Student: The target is a bacterial DUF1579 domain-containing protein: MKYLTILVLILLTSIAYSAEESIQTPPCSGEEYNQFDFWVGEWEVFNPEGQKVGENKVEKILGGCSVQENWVGESGNIGHSFNIYDRTTASWHQTWVDNSGTLLKLNGALSHRSMILQGVTKGPKGPVLNQITWTPKEDGTVKQLWEVSVNKGGTWVTVFDGTYKKKQIEGE

The starting design is a 70-residue minibinder: GEDDKEIKAALRYILFAGNPDALARLVQRNDPKRLVKLLKKFMGMSEKQAKKFIKMFLEQLDDDDDDDDD

Backbone model:
């Protein structure tokens, strides 16, 4: 009887420790890690004239620490990005790679309701400034606007203007 | 087709130092209506945005000689 009572108490304390550890707040659970969640989903993407230009599967991964993009363009362009809130800089980072050998690195932050990421690439005549803006809309769509400057910010030109529409889920 | 591959390579050239040969072929063909159509279809641009991008692209080519003065 003593040994069964002691064994049961030991088992109960072990269960309590496991339950306490399992209830701990997960890593990357701060509000800032959710700032890009509006982009999470399975999307069809359209240009401003209503033509479909691709599909994007955007996933929250690594226990909520990162957002992964999986782009498949109508042109056969396929690319991936990893997006993370970098706590050391208090800002977001994106690394993009694709099947043309492109490496794009962007950093930025949420500003008002939009995620704004920026980076510099090397063009044939010198640096190319890049800015990409994701804006969630009240109807559940997301606008993605990619602008570039080849003259150090003197003028900006759009190179992608997409509207993300959630793929229809039958019966949802 | 092959023109679609050349357009994609030219866009990569201006943005990411991609394929200059595809760019040169596109410029030599001098078919801005076709370039606009492909930009709208493959790059998520409107007609107005595509025309503005082409203008920027052509201006970079015209500045080639001015960038050599050191």
């Amino acid at each position: 009887m003593k040994y069964l009572t002691i064994l049961v108490l030991i088992l109960l304390t072990s269960i309590a420790y496991s339950a306490e550890e399992s209830i701990q707040t997960p890593p990357c659970s701060g509000e800032e890690y959710n700032q890009f969640d509006f982009w999470v989903g399975e999307w069809e993407v359209f240009n401003p004239e209503g033509q479909k230009v691709g599909e994007n599967k955007v996933e929250k991964i690594l226990g909520g620490c990162s957002v992964q993009e999986n782009w498949v363009g109508e042109s056969g362009n396929i690319g991936h990005s990893f997006n993370i809130y970098d706590r050391t800089t208090a800002s977001w980072h994106q690394t993009w790679v694709d099947n043309s050998g492109t490496l794009l690195k962007l950093n930025g932050a949420l500003s008002h309701r939009s995620m704004i990421l920026q980076g510099v690439t090397k063009g044939p005549k010198g640096p190319v400034l890049n800015q990409i803006t994701w804006t969630p809309k009240e109807d559940g769509t997301v606008k993605q606007l990619w602008e570039v400057s080849v003259n150090k910010g003197g003028t900006w030109v759009t190179v992608f203007d997409g509207t993300y529409k959630k793929k229809q889920i039958e019966g949802e | 087709g092959e023109d679609d591959k050349e357009i994609k390579a030219a866009l990569r050239y201006i943005l990411f130092a991609g394929n200059p040969d595809a760019l040169a072929r596109l410029v030599q063909r001098n078919d801005p209506k076709r370039l606009v159509k492909l930009l709208k279809k493959f790059m998520g641009m409107s007609e107005k945005q595509a025309k503005k991008f082409i203008k920027m692209f052509l201006e970079q080519l015209d500045d080639d000689d001015d960038d050599d003065d050191d």

Where do they meet?

Tutor: Mostly along the target's strands and adjoining loops. On the binder's first helix, L15 and F16 lie against a patch including target T121 and W146. Its fourth helix runs past target V150, V157, T158 and D161. All structures and binding effects here are computed predictions, not measurements.

Student: Each step compares a swap with the best design so far, the reference. Is M45L predicted to improve on the start?

Tutor: Yes, an improvement, and it becomes the reference. This loop residue moves from target V159 to T158, while binder L11 and M43 take up contact with V159. The branched leucine may let its neighbors settle better, though binder K40 loses its bonds to target N47 and E49.

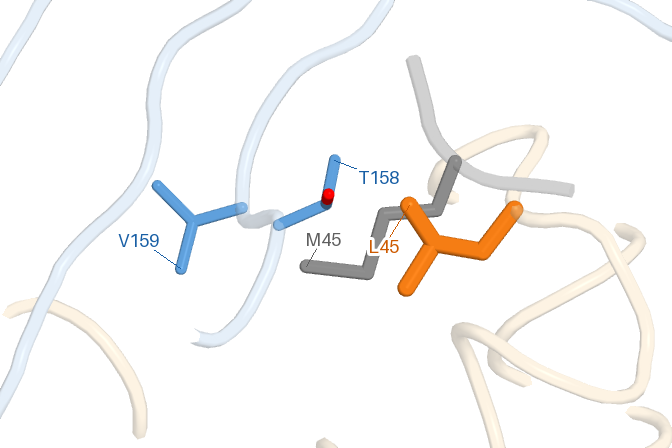
M45L beside target T158 and V159, with the old side chain gray, the new one orange and target residues blue. Throughout, dashed lines are the polar contacts of just the one model drawn; some don't hold up in repeat predictions, and the text doesn't count them.

Student: Does G18A undermine the reference's predicted binding?

Tutor: Yes, it does, so glycine stays. Neither residue has a steady target contact from this loop, but the binder shifts and its L15 loses a backbone hydrogen bond to target T121. The loop may need a shape that glycine adopts more easily.

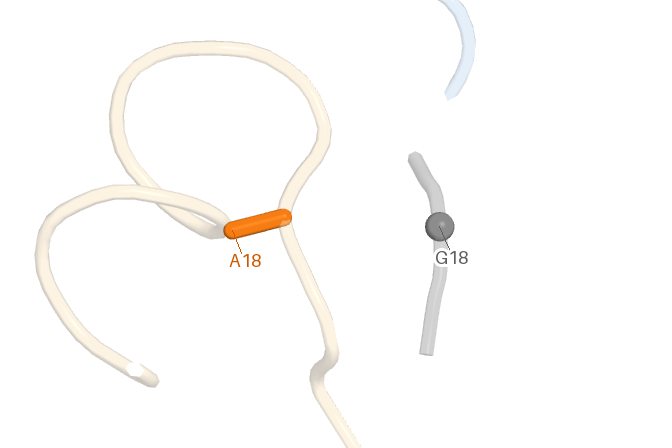
G18A, with the old binder laid onto the new pose and no target residue close enough to draw.

Student: How's binding affected by K40R?

Tutor: Positively, in the prediction, so R40 joins the reference. Lysine on this third helix only grazes target E49 and Q51, and arginine only grazes E49. The contacts don't explain the gain.

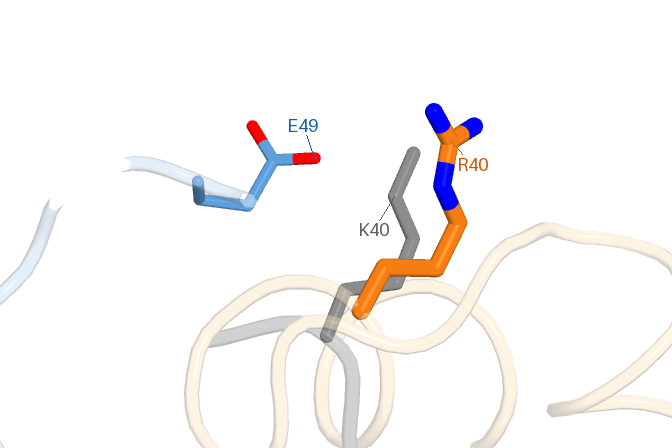
K40R near target E49.

Student: Say we put Q49D into the binder. Gain, loss, or no real change?

Tutor: A predicted loss, so glutamine stays. Both residues rest against target T158 from the fourth helix, but aspartate brings a negative charge near target D161, which probably repels it.

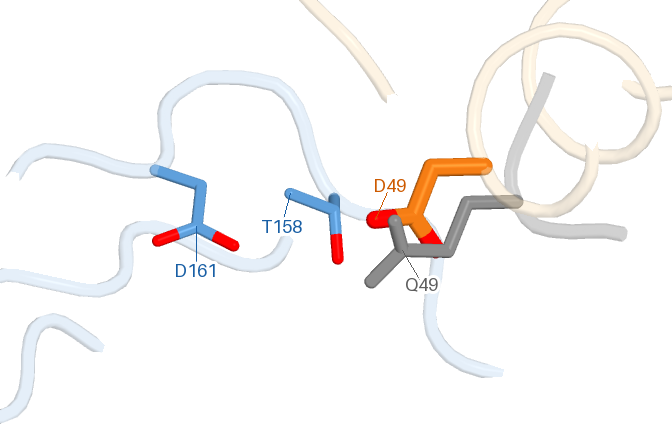
Q49D beside target T158 and D161.

Student: Is the M56F variant worse at binding than the reference?

Tutor: Yes, it's predicted to be far worse and is dropped. Both side chains reach from the fourth helix to target V148, V150 and V157, but binder K52 loses its hydrogen bond to target W156. A rigid ring may fit these valines less comfortably than flexible methionine, disturbing its neighbors.

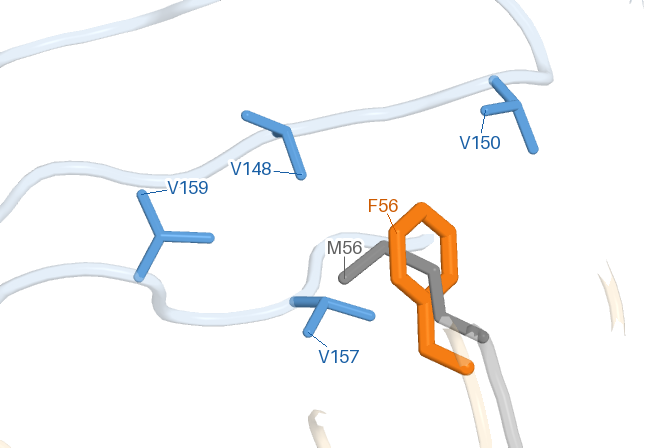
M56F among target V148, V150, V157 and V159.

Student: Is R40Y predicted to improve on the reference?

Tutor: No, it's a large step backward, so arginine stays. Tyrosine touches more, lying against target E49 and Q51 with a backbone hydrogen bond to N47. Yet the binder shifts, its L11 leaving target V159 and its R12 leaving target S100. The local gains may come at the first helix's expense.

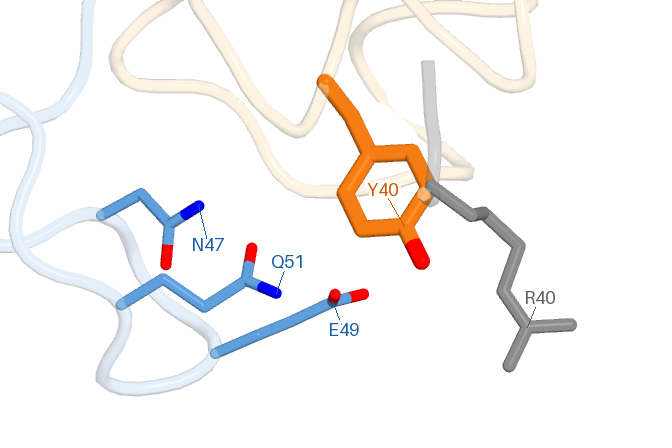
R40Y near target N47, E49 and Q51, with the old binder laid onto the new pose.

Student: Does A17G undermine what the reference already does well?

Tutor: No, it builds on it, with a large predicted gain, and is carried forward. Alanine in this loop rests on target P124, whereas glycine makes a backbone-to-backbone hydrogen bond with target K122. Removing the methyl group plausibly lets the backbones meet. Binder F16 also gains contact with target W146.

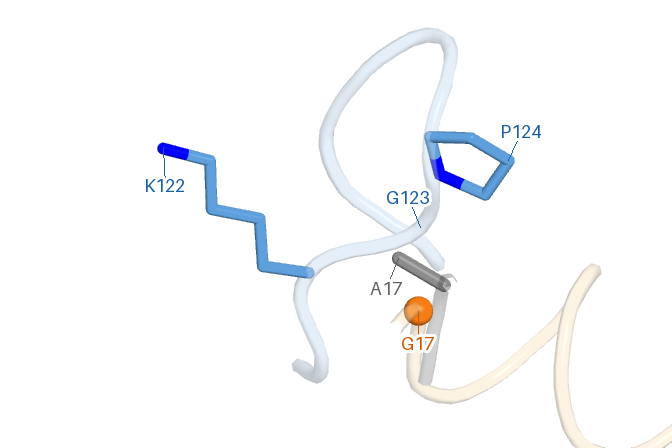
A17G beside target K122, G123 and P124.

Student: On this new reference, how's binding affected by Q49D?

Tutor: It isn't, really, in the prediction, and glutamine stays. Aspartate keeps contact with target T158 but trades a hydrogen bond to target D161 for like charges close together. The contacts don't explain why that is tolerated now, but a swap's effect can depend on the surrounding design.

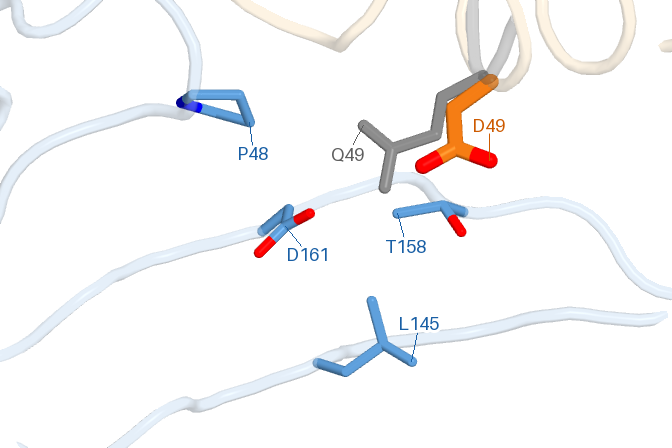
Q49D with target P48, L145, T158 and D161.

Student: Say we introduce F16L. Gain, loss, or no real change?

Tutor: A large predicted loss, so phenylalanine stays. Its ring spans target T102, L104, T121 and W146, while leucine reaches only T102 and T121. The smaller side chain seems unable to cover the hydrophobic part of this patch.

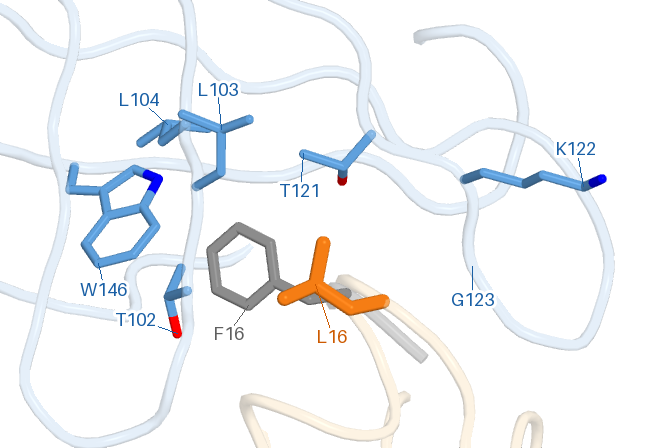
F16L with target residues including T102, L104, T121 and W146.

Student: Is the Q60L variant worse at binding than the reference?

Tutor: Yes, far worse by prediction, and it's set aside. This fourth-helix position keeps its backbone hydrogen bond to target K125, but its packing moves from target V150 to K125. Binder F16 also loses target L104 and W146, so the cost may be spread across the interface.

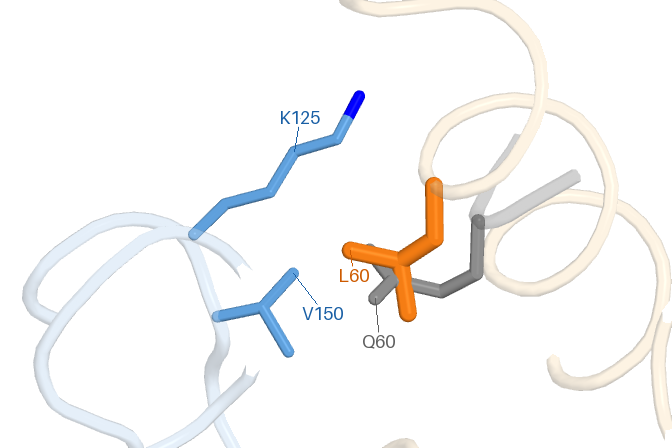
Q60L beside target K125 and V150.

Student: Is E47K predicted to be an improvement?

Tutor: No, roughly equal, so the reference stands. Neither residue holds a steady target contact from this spot on the fourth helix, which may be why reversing the charge matters little.

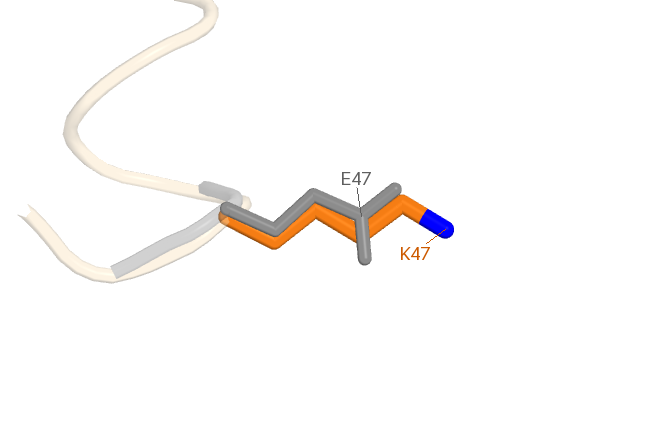
E47K, with no target residue close enough to draw.

Student: Does N19D undermine the reference's predicted binding?

Tutor: No, it keeps pace, though it isn't adopted. Neither asparagine nor aspartate engages the target consistently from this loop, so there is apparently little to gain or lose.

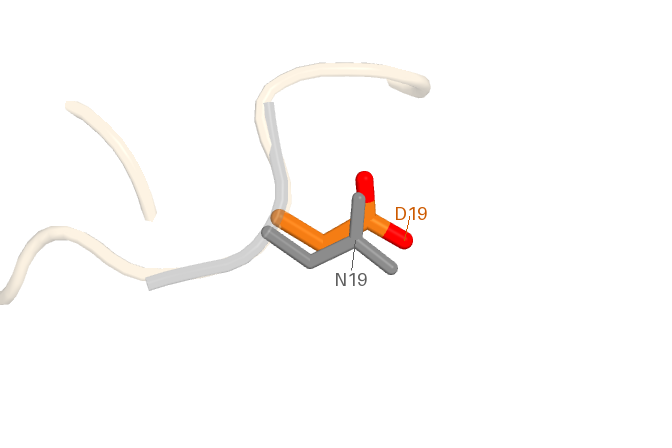
N19D, with no target residue near enough to show.

Student: How's binding affected by F16Q?

Tutor: Negatively, by a wide predicted margin, so F16 remains. Glutamine keeps only target T102, giving up L104, T121 and W146. As with leucine, the ring's broad hydrophobic face is probably what's missing.

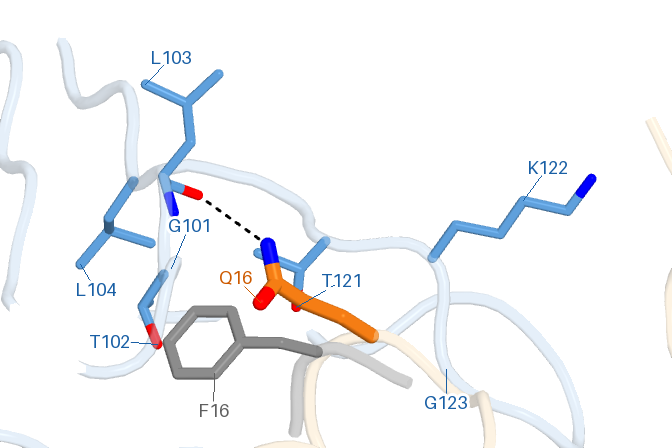
F16Q with target residues including T102, L104 and T121.

Student: Say we make K52G. Gain, loss, or no real change?

Tutor: A large predicted loss, so lysine stays. It hydrogen-bonds to the backbone of target W156 and lies along V157, while glycine merely brushes V157. Glycine may also loosen the fourth helix, since its flexibility generally suits loops better.

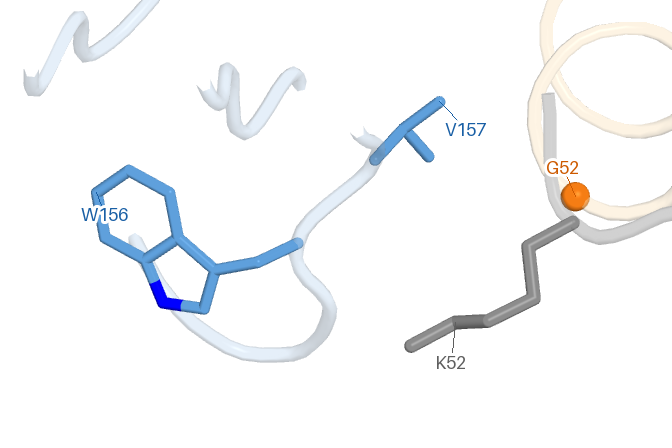
K52G beside target W156 and V157.

Student: Is the I14F variant worse at binding than the reference?

Tutor: Yes, it's predicted to be worse and isn't kept. Isoleucine on the first helix skims target G123, P124 and V128, and phenylalanine adds only a faint touch of V150. Binder L11 loses target V159 and binder F16 loses target L104, suggesting that the bulk unsettles nearby packing.

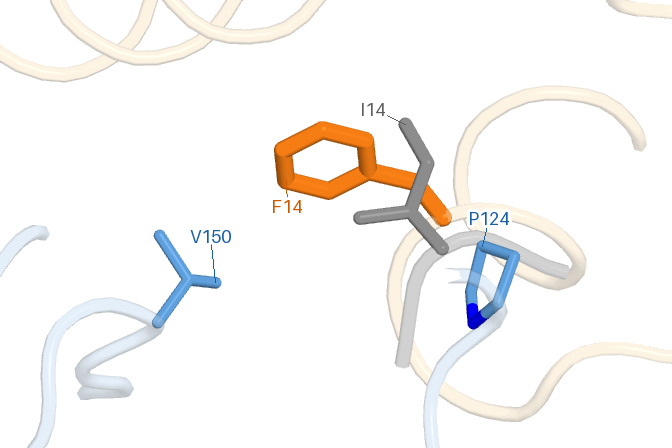
I14F near target P124 and V150.

Student: Is I14M predicted to improve on the reference?

Tutor: No, roughly equal, so isoleucine stays. Methionine skims the same target residues, and its flexible chain may fit where a ring is awkward.

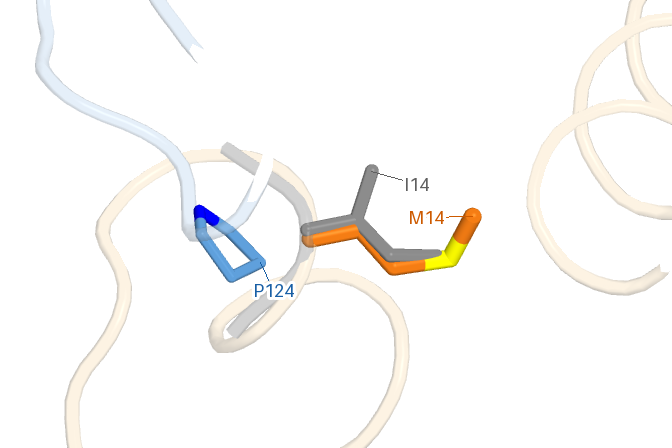
I14M near target P124.

Student: Does L15S undermine what the reference does well?

Tutor: Yes, it severely undermines predicted binding, so leucine stays. Leucine nestles against target W146 and V148, with a backbone hydrogen bond to T121. Serine retains just a light touch of W146, and the binder shifts. A small polar side chain probably can't anchor the helix on this hydrophobic surface.

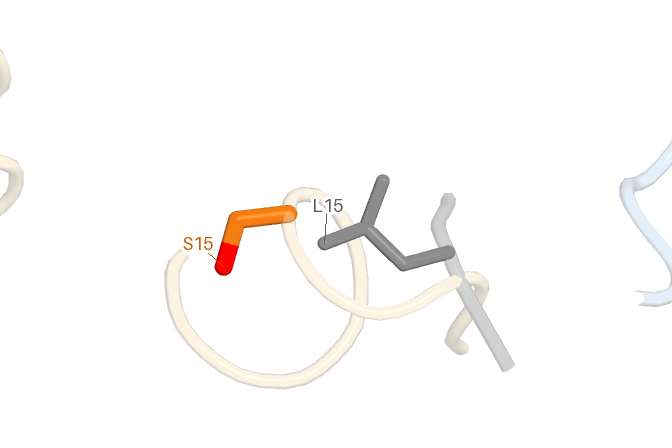
L15S, with the old binder laid onto the new pose and no target residue close enough to draw.

Student: Which design comes out best overall?

Tutor: The one carrying M45L, K40R and A17G. It has a confidently modelled interface and is predicted to bind far better than the start: GEDDKEIKAALRYILFGGNPDALARLVQRNDPKRLVKLLRKFMGLSEKQAKKFIKMFLEQLDDDDDDDDD

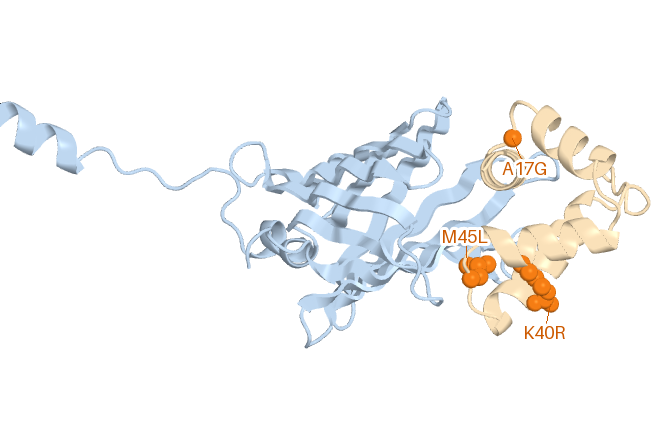
The final complex, with the target pale blue, the binder pale orange and side chains that differ from the start as orange spheres.

Student: What does this target want from a binder?

Tutor: The predictions favor hydrophobic anchors on the first helix: leucine at 15 against target W146 and V148, and an aromatic ring at 16 across target T102, L104, T121 and W146. They favor glycines at binder positions 17 and 18, with 17 bonding to the backbone of target K122.

On the fourth helix, they favor lysine at 52 reaching target W156, flexible methionine at 56 against target V150 and V157, and glutamine at 60 beside target K125 and V150. Binder L45 helps beside target T158, and binder R40 helps for reasons that remain unclear.

They argue against shrinking binder residues 15, 16 or 52, placing aromatic rings at 14, 40 or 56, or using leucine at 60. Aspartate at 49, near target D161, is at best tolerated, while the charge swaps at binder positions 47 and 19 make little predicted difference.